Q: What chemical problem does this site on ribosomal protein uL5, from Lactococcus lactis subsp. cremoris, pose for a nanobody?

A: Its strands and loops mix greasy side chains, charges and exposed backbone. A binder has to cover the nonpolar parts without stranding polar groups away from water. Every structure and binding effect described here comes from computation, not measurement.

Q: Here are the sequences, each numbered sequentially rather than by an antibody scheme.

Target: MTNRLKEKYTNEVVPALTEQFNYTSIMAVPKVDKIVINMGVGDAVNNSKNLDKAVAELALISGQKPLITKAKKSVAAFRLREGMPIGAKVTLRGERMFEFLDKLVTVSLPRVRDFHGVSNKAFDGRGNYTLGVKEQLIFPEINYDDVDKVRGMDIVIVTTANTDEESRELLAKLGMPFAK

Starting nanobody: EVQLVESGGGVVQPGRSLRLSCAASGFTFSAFSMHWVRQAPGKGLEWIGNIRVSGSTYYNPSLKSLVTISRDDSTNTLYLQMNSLRAEDTAIYYCARDKAPGLDFGGDIVNLDSWGKGTLVTVSS

The predicted pose of the binder on its target:
Amino acid sequence: MTNRLKEKYTNEVVPALTEQFNYTSIMAVPKVDKIVINMGVGDAVNNSKNLDKAVAELALISGQKPLITKAKKSVAAFRLREGMPIGAKVTLRGERMFEFLDKLVTVSLPRVRDFHGVSNKAFDGRGNYTLGVKEQLIFPEINYDDVDKVRGMDIVIVTTANTDEESRELLAKLGMPFAK
Amino acid sequence: EVQLVESGGGVVQPGRSLRLSCAASGFTFSAFSMHWVRQAPGKGLEWIGNIRVSGSTYYNPSLKSLVTISRDDSTNTLYLQMNSLRAEDTAIYYCARDKAPGLDFGGDIVNLDSWGKGTLVTVSS
Repeated sequence: MTNRLKEKYTNEVVPALTEQFNYTSIMAVPKVDKIVINMGVGDAVNNSKNLDKAVAELALISGQKPLITKAKKSVAAFRLREGMPIGAKVTLRGERMFEFLDKLVTVSLPRVRDFHGVSNKAFDGRGNYTLGVKEQLIFPEINYDDVDKVRGMDIVIVTTANTDEESRELLAKLGMPFAK
Repeated sequence: EVQLVESGGGVVQPGRSLRLSCAASGFTFSAFSMHWVRQAPGKGLEWIGNIRVSGSTYYNPSLKSLVTISRDDSTNTLYLQMNSLRAEDTAIYYCARDKAPGLDFGGDIVNLDSWGKGTLVTVSS
């Protein structure tokens, strides 16, 4: 069973990018590699219920069990203890990645109040794109009546593009609604 | 070139509040998590907290009730609000950019790749 965006990528996006950028090999054509979704939970250490609810919401949104993100040990300088829970994350690849991306661009982003597009400048210089979502409520899996707290999340779309320009065109052709 | 410029430091009396600013340029500010770190005279660096792209914040537990971090992506400015300042809050305060988003996004709090030169806050009567 083939996802709509995966078919669009193969049949429409790859040929269009190849012509636009003159790629000589299909292996050179940029693709979406993975999507990382991160929910930071600022009081996770002191309120395990807040973390549990964030994990549950992220699982609903992504269709995959999140990992608890924990502070990595730092050499003394930051006084942050190794293993302190700081949030939850999930990494989506393959079909789940395309399903999430399709839902994000066609269902969730249009729900944003006064939506005028997402930033066309939020690339890291290496073709990766970061989108901040302020309210989990834009996702259809989240029932308004069940929300205890508005939670934001960071969505990173990791691509194999070598430049931000190539990545921007890739995402635009996949339906990312960039602002003018 | 990435530039981070802190401002708003100075001499303040104990018990007062102070707001520090960090002006960012040379990168897409809205795509990066940002941090505040301080260094008291003769001591090591102490992490204050961060603010993520979504606006979510995480604080050093020992400072959580005393500080608030915010950001304004329209002006590329990071803020640190400090309340009820004490003599031990005397330090150089730095803003710093987290490593670019990727495989370790949000889980690598201590991997700071760009720093400002700092602004001195002195709490004394």

What does F105V, in the binder's CDR3, do?

A: It makes no appreciable predicted difference. Neither version settles into a reliable pose, so there are no contacts to interpret. The start remains the incumbent, the best design so far, on which each variant is built.

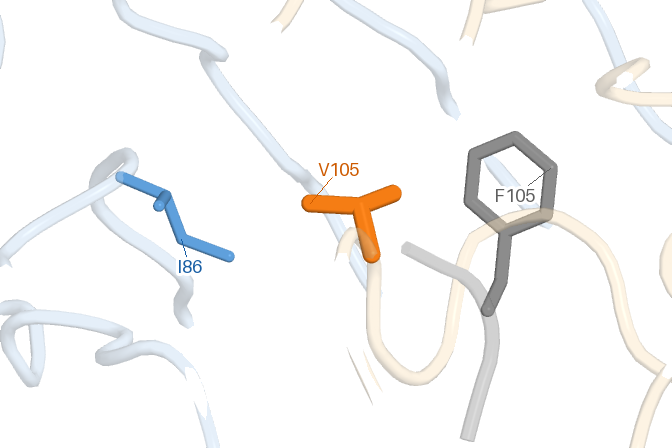
F105V near target I86, with the old binder laid onto the new pose, the old side chain gray, the new orange and target residues blue. Each close-up shows one of several predicted models, with close polar atoms joined by dashes; some don't hold up in repeat predictions, and the text doesn't count them.

Q: What about S30L+G107F?

A: The pair is a predicted gain and becomes the incumbent. A credible pose appears, with L30 in CDR1 against target S119 and A122, and F107 in CDR3 against target L80 and I86. Both add nonpolar surface that plausibly anchors the loops, but this variant cannot apportion the credit.

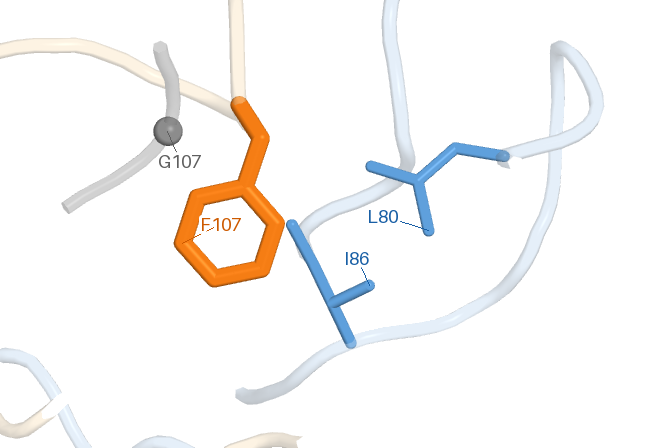
G107F beside target L80 and I86, with the old binder laid onto the new pose.

Q: And R52W, in CDR2?

A: It is predicted to be helpful and is kept. Arginine rests against target D154, while tryptophan also covers N38 and G40. Glycine leaves the target's backbone exposed, which may suit a flat ring better than a flexible, charged chain.

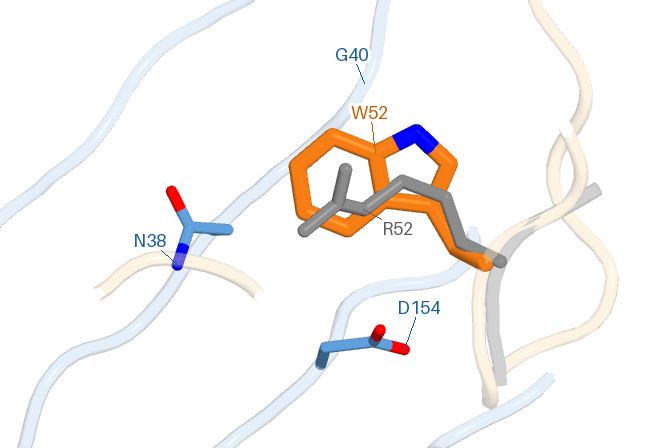
R52W with target N38, G40 and D154.

Q: How does I109P fare in CDR3?

A: The prediction is essentially level, so the incumbent stays. Proline keeps isoleucine's contact with target F78 and adds S74 and V75. Meanwhile binder R38 approaches the like charge of target R79, which might offset the extra packing.

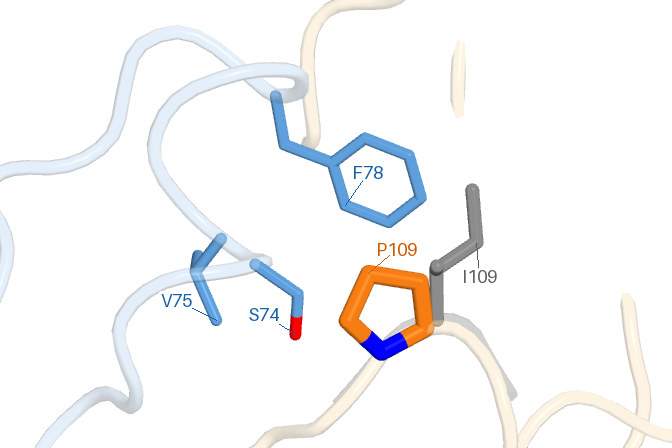
I109P with target S74, V75 and F78.

Q: What happens with D104N, in the same loop?

A: It is predicted to be harmless, but is not adopted. Aspartate only grazes target K72 and K89, and asparagine has no lasting partner. The negative charge appears dispensable despite the nearby lysines.

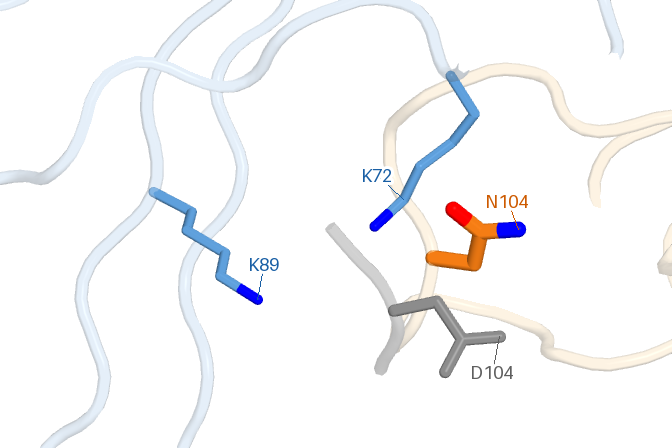
D104N with target K72 and K89.

Q: What does T28F+L30M do in CDR1?

A: Neither a gain nor a loss is predicted, and the incumbent stands. F28 leans on target K121, which threonine only brushes, and M30 reaches K121 as well as leucine's partner A122. Extra bulk along this target loop seems to buy little.

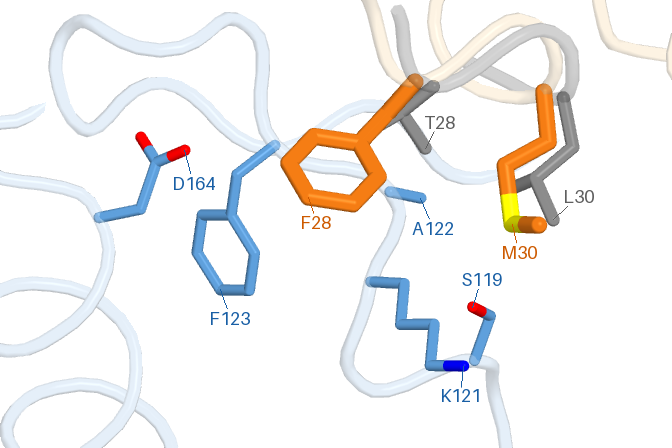
T28F+L30M with target S119, K121, A122 and F123.

Q: And Y58F, in CDR2?

A: It comes out about even in the prediction, so tyrosine stays. Y58 touches target V41, G42, M84 and I86 and hydrogen-bonds to the backbone of P85. Phenylalanine loses that bond and lies over G40, V41 and G42. The ring may be enough, though shifting framework contacts could also compensate.

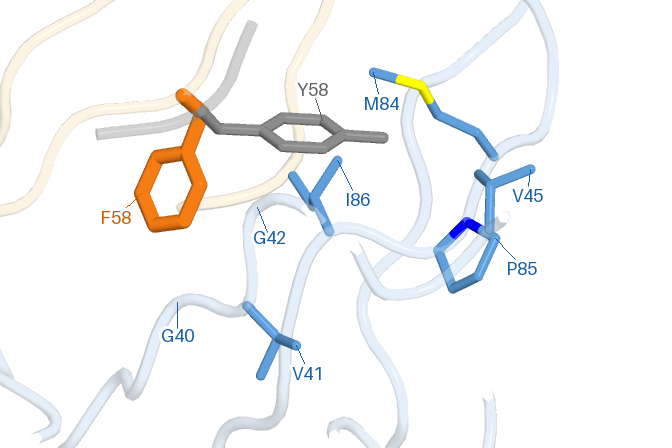
Y58F with target G40, V41, G42, M84, P85 and I86.

Q: What about S54G, also in CDR2?

A: That is a predicted loss, and it is dropped. Serine fits against target G132, G152 and M153, and hydrogen-bonds to D154 through both backbone and side chain. Glycine retains only the backbone bond, suggesting that the small hydroxyl side chain supplies both fit and a partner for the carboxylate.

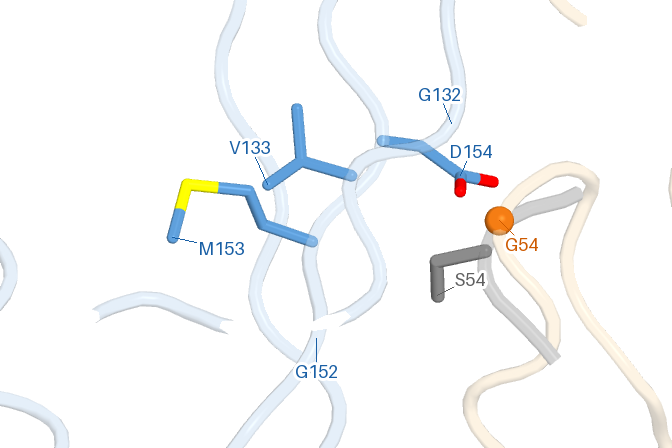
S54G with target G132, G152, M153 and D154.

Q: How does N111D turn out in CDR3?

A: It is predicted to be neutral and is not kept. Asparagine has no persistent contact, whereas aspartate forms a salt bridge with target K72. However, binder K99 also comes near that lysine, and exposed ion pairs often barely repay the cost of shedding water.

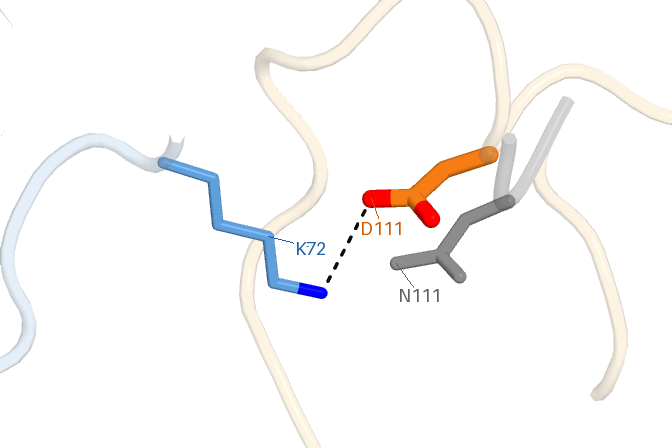
N111D with target K72.

Q: And F105E?

A: Little changes in predicted binding, so F105 remains. Phenylalanine skims target K72, and glutamate makes only fleeting contact with T69, K70, K72 and K89. An acid placed near lysines does not necessarily pair with them.

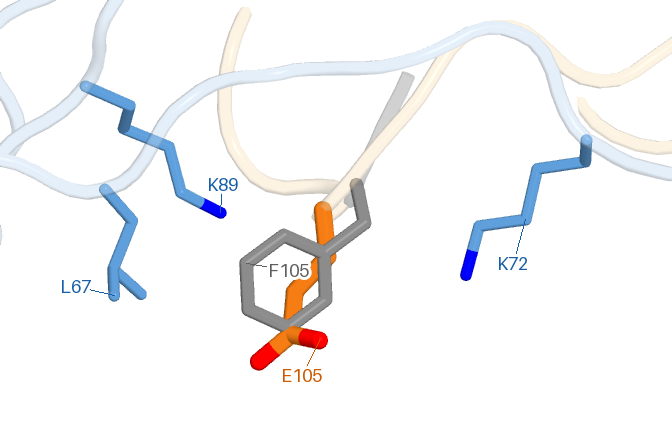
F105E with target L67, K72 and K89.

Q: What does W52R+Y58N do?

A: The combination is predicted to be harmful and is discarded. R52 keeps target G40 and D154 but loses N38. N58 holds only I86, giving up V41, G42, M84 and the bond to P85. Binder V53 also loses its hold on target D154. Removing both rings probably loosens CDR2, though their shares cannot be separated here.

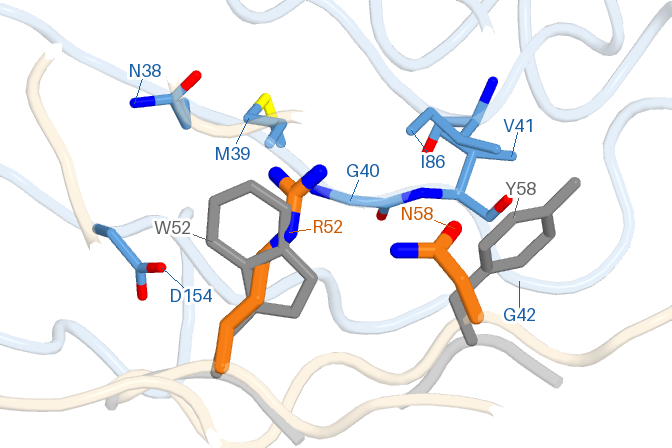
W52R+Y58N with target N38, G40, V41, G42, I86 and D154.

Q: What about W52Y?

A: A predicted gain makes this the new incumbent. Tyrosine keeps target G40 while giving up tryptophan's contacts with N38 and D154, so the contacts do not explain the improvement. Perhaps a smaller ring covers the glycine more comfortably.

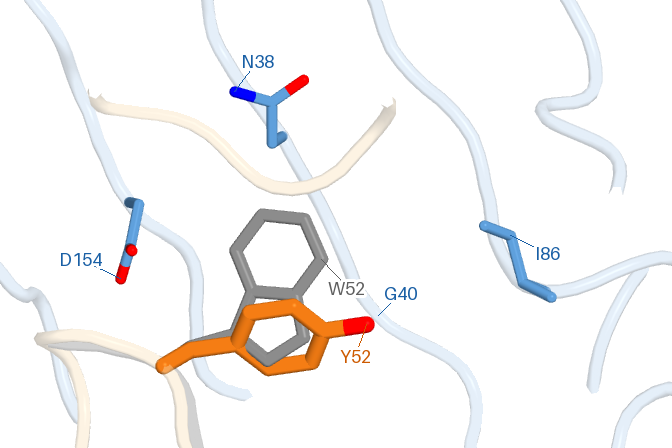
W52Y with target N38, G40, I86 and D154.

Q: And L30G, in CDR1?

A: It is predicted to be harmless, although the incumbent keeps leucine. Glycine loses the contact with target A122, which binder T28 picks up. Leucine thus looks dispensable here, hinting that G107F matters more in the earlier pair.

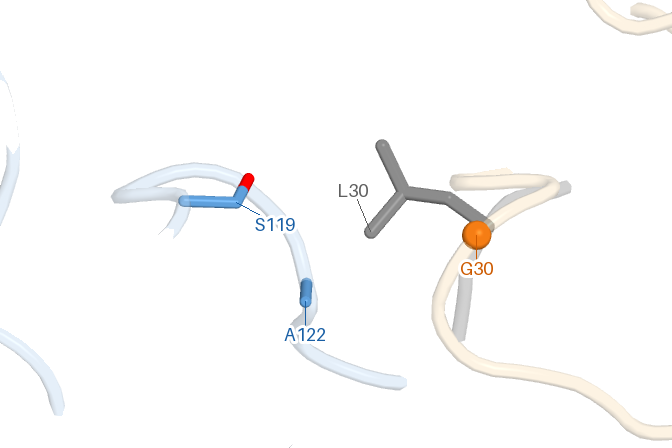
L30G with target S119 and A122.

Q: How does D104G fare?

A: The result is a predicted loss, so aspartate stays. It only brushes target T69 and K89, and glycine scarcely reaches N38, so direct contacts explain little. Elsewhere, binder L112 leaves target F78. Since asparagine is tolerated, glycine's flexibility is a likelier cause than the missing charge.

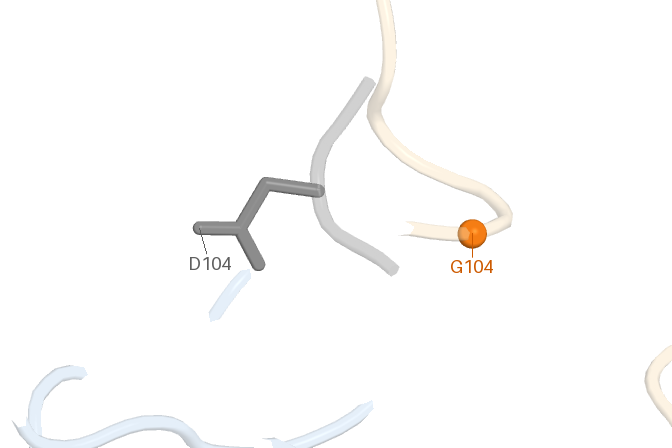
D104G, with the old binder laid onto the new pose and no target residue close enough to draw.

Q: What happens with T28S?

A: This mutation is predicted to be helpful and is carried forward. Threonine rests against target K121, whereas serine hydrogen-bonds to its backbone, and binder A31 gains contact with target F123. Losing the methyl group may let the hydroxyl find a bond that phenylalanine's side chain cannot offer.

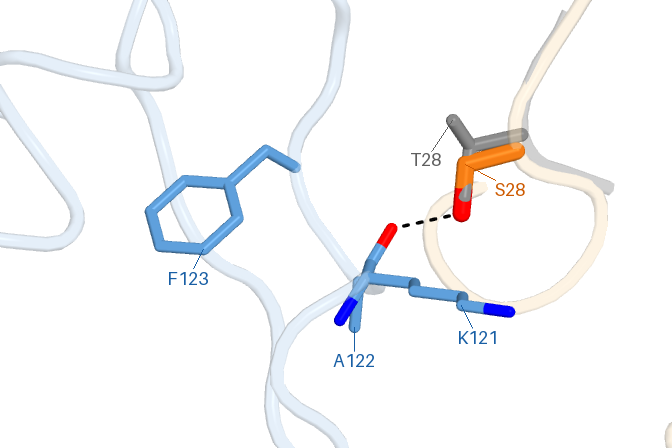
T28S with target K121, A122 and F123.

Q: And F105Y?

A: It is predicted to be harmful, leaving the incumbent in place. Phenylalanine now lies against target K89. Tyrosine keeps that contact and adds packing and a backbone hydrogen bond with K72, but binder L112 loses target F78. As with D104G, a shift in CDR3 may cost more than the local contacts return.

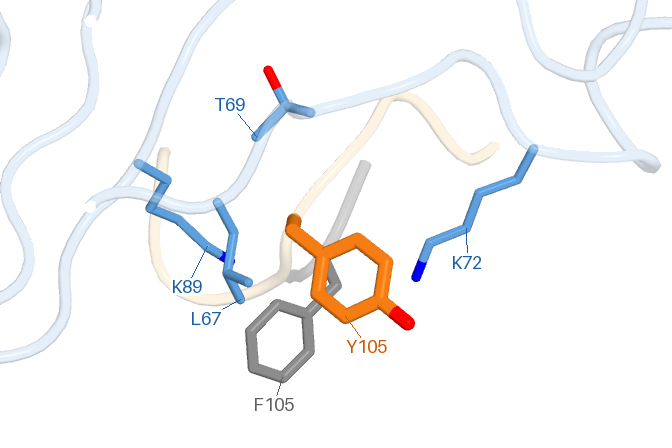
F105Y with target L67, T69, K72 and K89.

Q: Which design is best overall?

A: The one carrying T28S+S30L+R52Y+G107F, a large predicted gain over the start, with a confidently modelled interface.

Its sequence: EVQLVESGGGVVQPGRSLRLSCAASGFSFLAFSMHWVRQAPGKGLEWIGNIYVSGSTYYNPSLKSLVTISRDDSTNTLYLQMNSLRAEDTAIYYCARDKAPGLDFGFDIVNLDSWGKGTLVTVSS

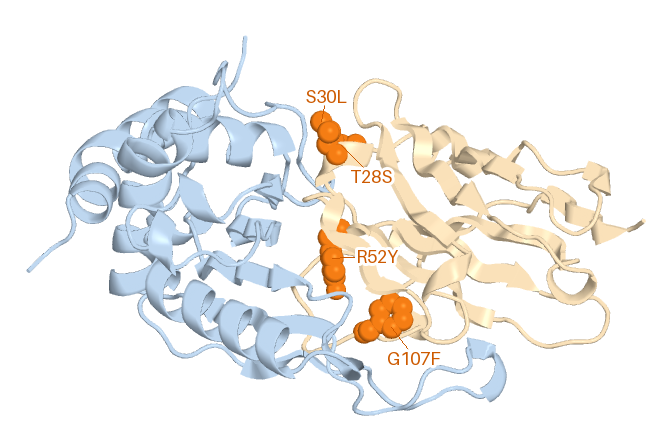
The final complex, with the target pale blue, the binder pale orange and side chains that differ from the start as orange spheres.

Q: What does this target want from a binder?

A: The predictions favor nonpolar cover for target F78, L80 and I86, supplied by binder F107, I109, L112 and framework W47. In CDR2 they favor a ring at 52 over target G40, preferably tyrosine, an aromatic at 58 over target V41 and G42, and serine at 54 to bond with target D154. In CDR1, serine at 28 suits the backbone of target K121, while position 30 is tolerant.

They disfavor glycine at binder positions 54 and 104, tyrosine at 105, and removing the rings at 52 and 58 together. Acids added near the target's lysines bring no predicted benefit, and any new contact needs weighing against what the rest of the loop gives up.